# Editing a nanobody against a bacterial glycosyl transferase

The target is a bacterial family 2 glycosyl transferase, or possibly one domain of it. The site in question is a helical surface with neighbouring loops and the edge of a strand.

Target sequence: MHLEKKIAVVIPAHNEEKLIGKVIETMPDYVDFIVVVDDQSQDQTVAIVQSLAISNKKIVCLEHEQNRGVGAAIATGYIWARDHQVDVTAVMAADFQMDPEDLPNILEPVCRVSVIIQKVIDCFEASHGE

Starting nanobody: QVQLQESGGGLVQAGGSLRLSCAASGSVSSDDLMGWYRQAPGKQREFVAISNSDDTNYAGSVKGRFTISRDNAKNTVYLQMNSLEPEDTAVYYCNVYARKEHYWGQGTQVTVSA

Predicted complex (target, then binder):
């Protein structure tokens, strides 16, 4: 959690055996779910993710039955996050283009806005005797 | 189908080194993942390292201190553990992931004294 928000990171993956393990292992501790959506990898991408998931309950591996492209993989991850009441969902590439340790700089503004809105709602409800 | 035998555990002082070995027998190919996990008393089993042909992945707590290596001709994986700390005390388990199944060894005890 970050600022009391549930955080998911969606990682669309296709043949990323060299970098997927590093992306997962450098994920900040406040990320609640690491949602890897495998788009029919033919290398060891899924095997690596499944091996890491043995001891890391945050890892969710979703596998497409056909290669549907990166957009479909992202959509699959967002649907999973919505269905699991995740508050904030970020997308991160499996090729380490963004360092997972930079994630707080991206998420902090979004999480702060959500907290402010909830405080306004709570204040309004208190003044009307709710 | 796959049998795993760990060796090399023991008692060592902090700052010391140990080398674990795990020999696999049965249906294991060079493309199957081999790796190490550990479990300290009262804790859940924890990932340590995995290897395939050219790539390795390490838990953050052991990166730079532990090195996994593999001898495919012998179907054997090694874990070189340097700069050992009391927190590394655990039963270390070898794992093979093959054909969508996990195979486990019996474990070898590593104890690091202060």
């Amino acid at each position: 959690m970050h600022l009391e928000k549930k955080i998911a990171v969606v990682i669309p993956a296709h043949n990323e055996e060299k970098l997927i393990g590093k992306v997962i292992e450098t994920m900040p501790d406040y990320v609640d779910f690491i949602v890897v959506v495998d788009d029919q990898s033919q290398d060891q991408t899924v095997a690596i993710v499944q091996s890491l998931a043995i001891s890391n309950k945050k890892i969710v591996c979703l596998e497409h039955e056909q290669n549907r492209g990166v957009g479909a993989a992202i959509a699959t991850g967002y649907i999973w996050a919505r269905d699991h009441q995740v508050d904030v969902t970020a997308v991160m590439a499996a090729d380490f283009q963004m360092d997972p340790e930079d994630l707080p700089n991206i998420l902090e503004p979004v999480c702060r806005v959500s907290v402010i809105i909830q405080k306004v709602i709570d204040c309004f409800e208190a003044s009307h005797g709710e | 189908q796959v049998q795993l035998q760990e060796s090399g555990g023991g008692l060592v002082q902090a700052g010391g080194s140990l080398r674990l070995s795990c020999a696999a027998s049965g249906s294991v190919s060079s493309d199957d993942l081999m790796g190490w996990y550990r479990q300290a008393p009262g804790k859940q089993r924890e990932f340590v390292a995995i290897s395939n042909s050219d790539d390795t992945n390490y838990a953050g707590s052991v990166k730079g201190r532990f090195t996994i290596s593999r001898d495919n001709a012998k179907n054997t994986v090694y874990l070189q553990m340097n700069s050992l700390e009391p927190e590394d005390t655990a039963v270390y388990y070898c794992n093979v992931y093959a054909r969508k199944e996990h195979y486990w060894g019996q474990g070898t005890q590593v104890t690091v004294s202060a």

Every structure and outcome here was computed, and none rests on a binding experiment. Numbering runs sequentially along each chain and follows no antibody scheme. Edits were made only to the nanobody, and each mutant was compared with the baseline, the best design up to that point.

The main helix of the site carries target residues V46, A47, I48, Q50, S51, L52, I54 and S55. Nearby lie the loop residues E17, K18 and Q44, and the strand residue E63.

## Mutant 1: Y97K

Y97K swapped a CDR3 tyrosine for a flexible, positive lysine. The starting nanobody could not be placed reliably on the target, so the tyrosine had no known partners. The edit was predicted to weaken binding and was dropped. The mutant's placement was also uncertain, leaving no contacts to explain the result.

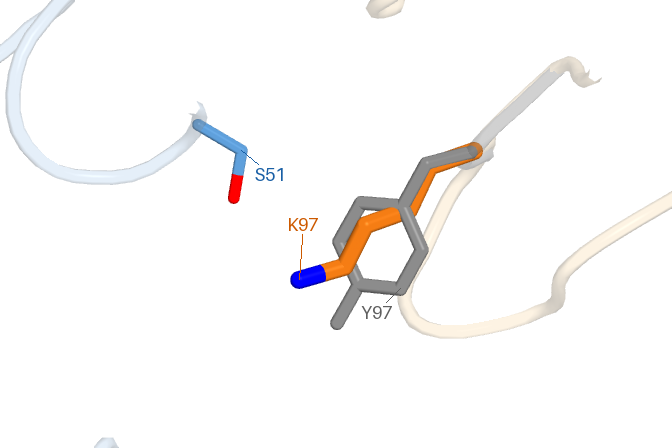
Y97K near target S51, with the old binder overlaid on the new pose, the old side chain gray, the new one orange and target residues blue. Only one of the repeated predictions is pictured each time, with dashes for its possible hydrogen bonds; some don't hold up in repeat predictions, and the text doesn't count them.

## Mutant 2: L33M

In CDR1, L33M replaced a branched leucine, whose contacts were likewise unknown, with unbranched methionine. This mutant was expected to be a weaker binder. It too lacked a settled position.

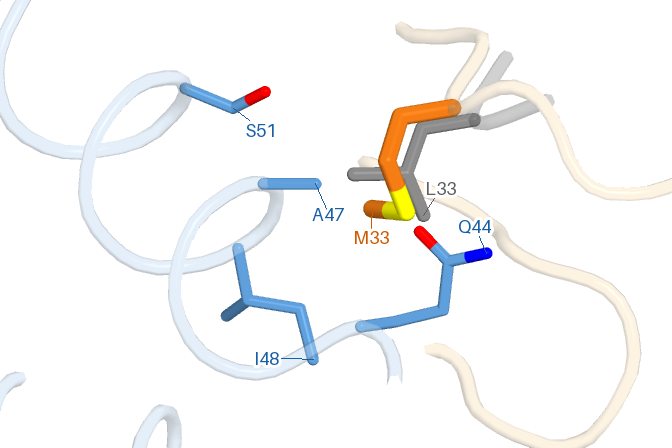
L33M beside target Q44, A47, I48 and S51.

## Mutant 3: L33F and H102N

L33F put an aromatic ring in CDR1, while H102N exchanged a CDR3 histidine for a smaller amide. Neither original residue had assignable contacts. Together, the edits were predicted to weaken binding. The docking stayed unclear, and their effects could not be separated.

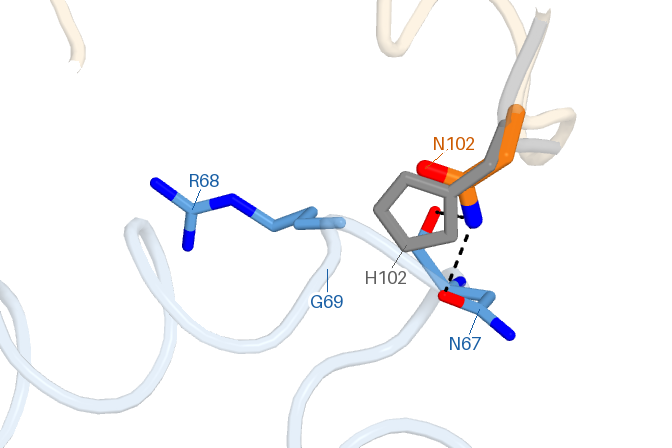
H102N near target N67, R68 and G69, with the old binder overlaid on the new pose.

## Mutant 4: Y97F

Y97F removed just the hydroxyl from the CDR3 tyrosine, whose partners were still unknown. Even this small change was expected to give a weaker binder. No dependable contacts emerged, but the ring alone apparently could not stand in for tyrosine.

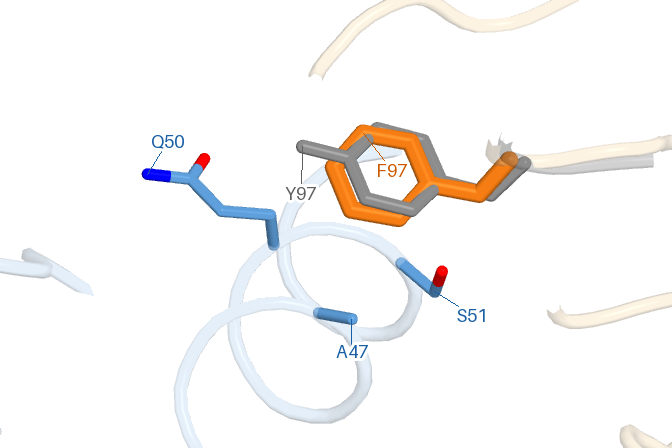
Y97F beside target A47, Q50 and S51.

## Mutant 5: N57R

N57R introduced a long, positive arginine in CDR2, replacing an asparagine with no established contacts. The prediction was for weaker binding, with the complex too uncertain to show why.

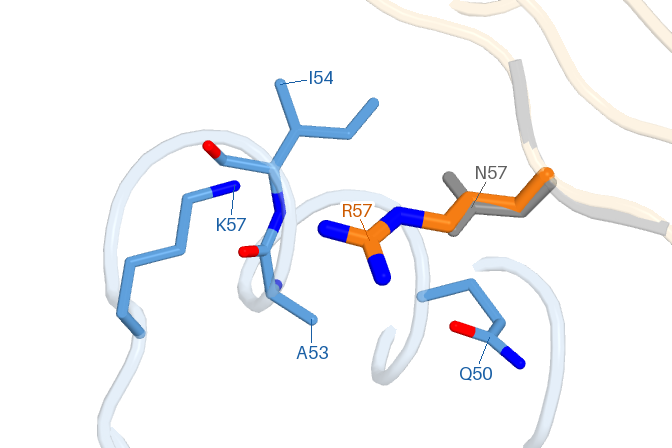
N57R near target Q50, A53, I54 and K57, with the old binder overlaid on the new pose.

## Mutant 6: L33G

L33G removed the CDR1 leucine's side chain entirely, its role at the interface still undefined. The mutant was expected to be a weaker binder. Glycine offers little packing surface and loosens the backbone, though no trustworthy pose linked either property to the outcome.

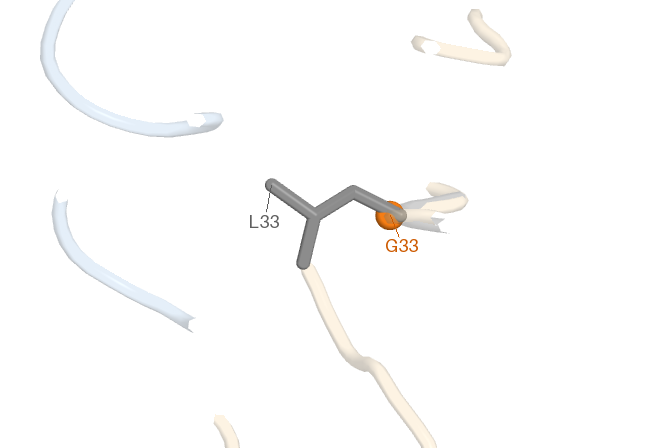
L33G, with no target residue close enough to be drawn.

## Mutant 7: N57S

N57S shortened the CDR2 asparagine, again without known partners, to serine. Like arginine, serine was predicted to weaken binding, and it left the nanobody's position unresolved.

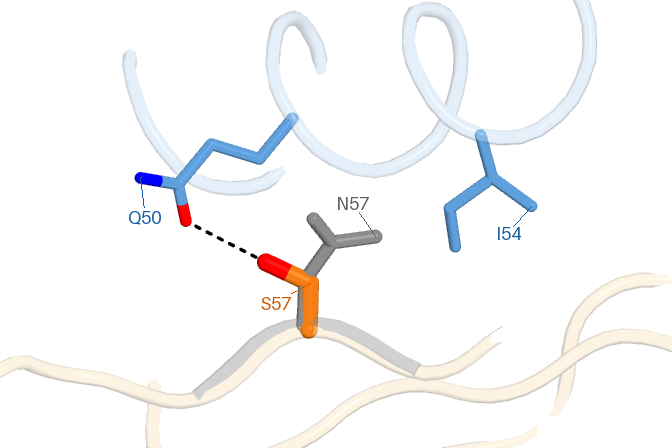
N57S near target Q50 and I54, with the old binder overlaid on the new pose.

## Mutant 8: L33S and A59H

L33S made the CDR1 position small and polar, and A59H added a ring in CDR2. What the leucine and alanine touched was unknown. The pair was expected to yield a weaker binder, with no credible interface to implicate either edit. The starting sequence remained the baseline.

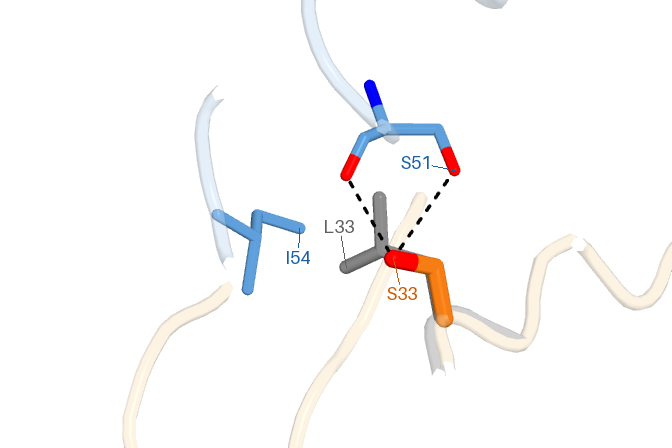
L33S near target S51 and I54, with the old binder overlaid on the new pose.

## Mutant 9: D54R

D54R reversed a charge in CDR2, replacing an aspartate that had no assignable contacts. The edit was predicted to strengthen binding greatly, and this mutant became the baseline.

The nanobody now had a defined pose, in which its R54 formed a salt bridge with target E17. An aspartate there would probably have been repelled by that glutamate, whereas arginine offered both the opposite charge and the length to reach it. Location seemed to matter, since arginine had not helped at nanobody position 57.

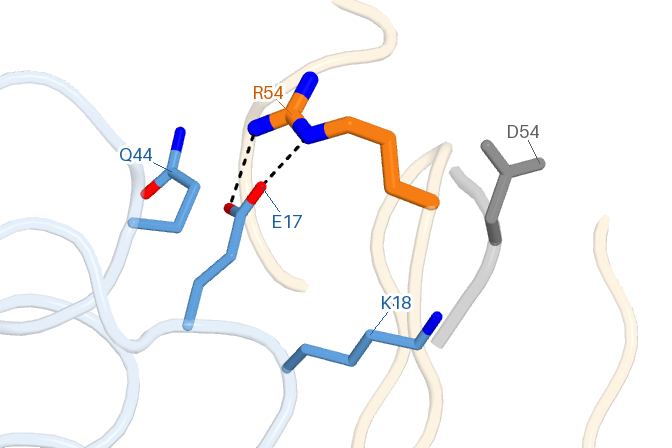
D54R beside target E17, K18 and Q44.

## Mutant 10: L33V

L33V trimmed the CDR1 leucine, which in the new baseline rested against target A47 and I48. The mutant was expected to be a stronger binder, so valine was carried forward alongside R54.

V33 kept the contact with A47 but lost I48. Elsewhere, nanobody R45 gained a backbone hydrogen bond to target S55, and nanobody H102 traded its packing against target S51 for Q50. A compact hydrophobic side chain may have let the helix settle more comfortably. That would fit the earlier results with larger residues and with glycine and serine, although those mutants all lacked R54 and some carried a second edit.

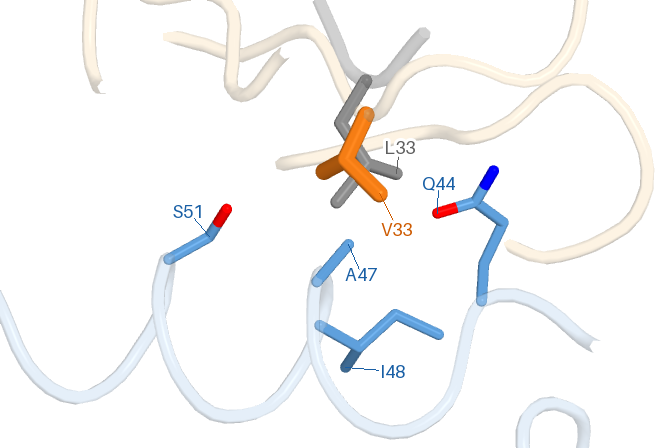
L33V beside target Q44, A47, I48 and S51.

## Mutant 11: D31P and Y97Q

D31P placed proline in CDR1, where the aspartate made a backbone hydrogen bond to target Q44. Y97Q removed the CDR3 ring lying against target A47 and Q50. The combination was predicted to weaken binding sharply and was discarded.

The nanobody no longer docked convincingly. Proline restricts the backbone and lacks an amide hydrogen, while glutamine cannot match tyrosine's broad surface. Either or both could have been responsible.

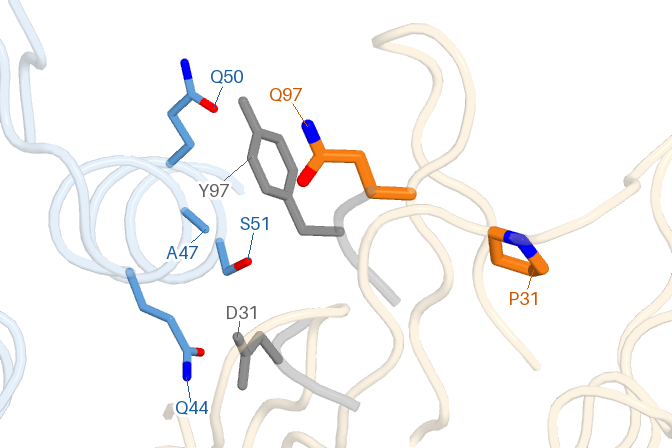
Y97Q and D31P with target Q44, A47, Q50 and S51.

## Mutant 12: D55N and H102N

D55N neutralized a CDR2 aspartate that touched target K18 but sat near the like charge of E17. H102N replaced the CDR3 histidine, which contacted target Q50 and I54 and hydrogen bonded to the Q50 backbone. This mutant was expected to be a much weaker binder, and the baseline stood.

The defined pose disappeared. Losing the histidine's contacts might have outweighed any relief of repulsion, but neither edit was tested alone.

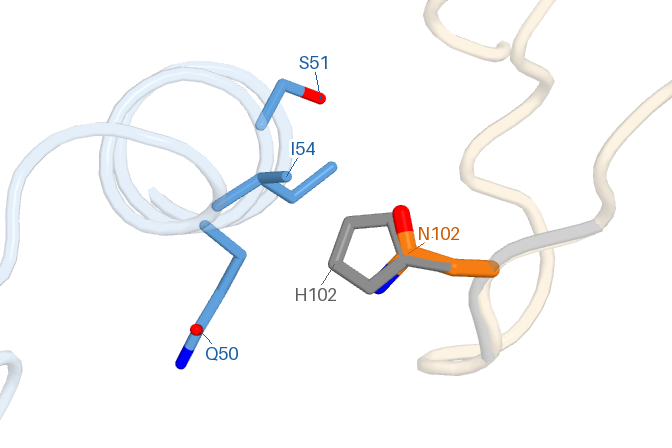
H102N near target Q50, S51 and I54, with the mutant overlaid on the earlier design's pose.

## Mutant 13: V28I and D55T

V28I enlarged a CDR1 valine that had no consistent contact with the target. D55T replaced the aspartate lying against target K18 and close to E17. These edits were predicted to strengthen binding, and both joined the baseline.

I28 made no lasting contact either, while T55 still touched K18 without putting a negative charge beside E17. Reduced repulsion was a plausible reason, but I28 could have contributed indirectly. The contrast with the D55N mutant settled little, because that one had also lost H102.

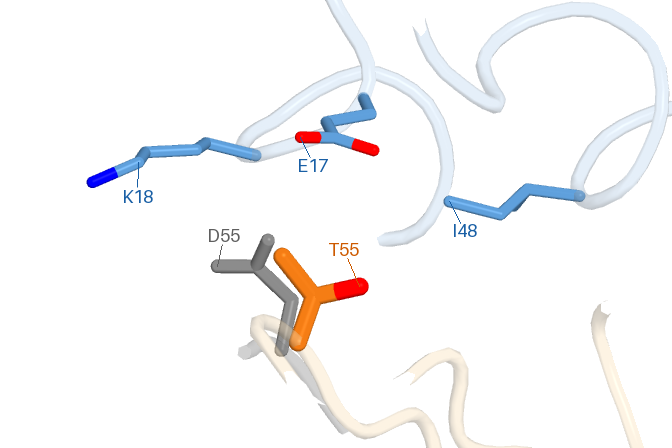
D55T beside target E17, K18 and I48.

## Mutant 14: K100H

K100H changed a CDR3 lysine that only grazed target E63. It was expected to make a weaker binder and was not kept. Histidine made similarly marginal contact, so the contacts offered no clear explanation. Losing a positive charge near the glutamate was one possibility.

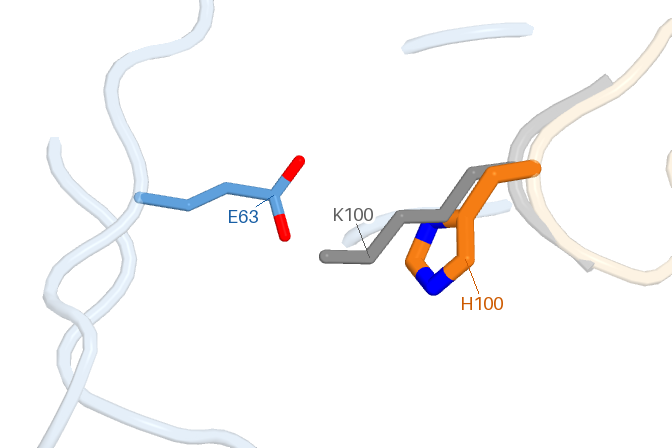
K100H near target E63.

## Mutant 15: Y97T

Y97T put a short, branched alcohol in place of the CDR3 tyrosine covering target A47 and Q50. Binding was predicted to weaken, leaving the baseline unchanged.

T97 kept A47 and gained a hydrogen bond to target S51, but lost Q50. Nanobody D31 now merely touched target Q44, without its backbone hydrogen bond, and nanobody I50 lost contact with target I48. The new bond apparently did not repay these losses. Given the phenylalanine result, tyrosine's ring and hydroxyl may both have mattered.

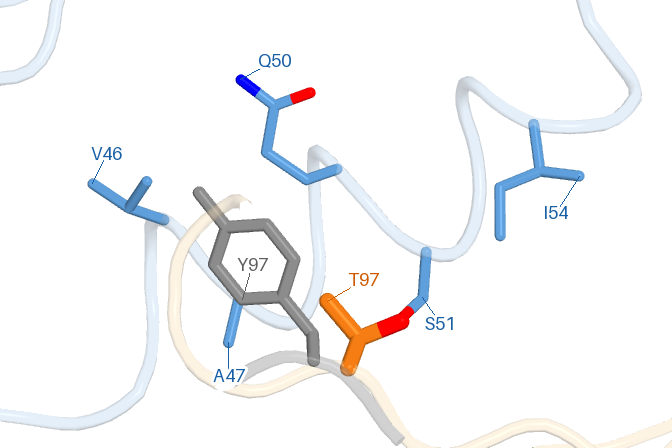
Y97T beside target V46, A47, Q50, S51 and I54.

## What this target wants

The best design was mutant 13, carrying V28I, L33V, D54R and D55T. It was expected to be a far stronger binder than the start, though its modelled interface was only moderately certain.

Final sequence: QVQLQESGGGLVQAGGSLRLSCAASGSISSDDVMGWYRQAPGKQREFVAISNSRTTNYAGSVKGRFTISRDNAKNTVYLQMNSLEPEDTAVYYCNVYARKEHYWGQGTQVTVSA

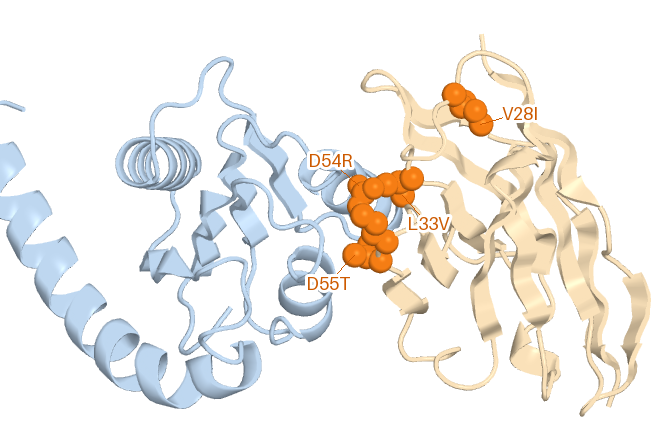
The final complex, with the target pale blue, the binder pale orange and side chains that differ from the start as orange spheres.

In CDR2, the predictions favored arginine at 54 to pair with target E17, and possibly a neutral threonine at 55 against K18. Nanobody N52 also hydrogen bonded to E17 and touched Q44.

Along the target helix, they favored compact valine at nanobody position 33, against A47 and neighbouring Q44, and tyrosine at 97, over A47 and Q50. Nanobody I50 supplied hydrophobic contact with target I48, S51 and L52. The untested framework contributed too: Y37 and W104 met target I54, F47 met L52, and Y37, R45 and F47 made backbone-mediated hydrogen bonds to the helix.

The predictions argued against negative charge near target E17, bulky or tiny residues at nanobody position 33, and replacing its N57, Y97 or K100. With less certainty, they favored keeping D31 for its backbone bond to target Q44, and H102 for its hold on target Q50 and I54.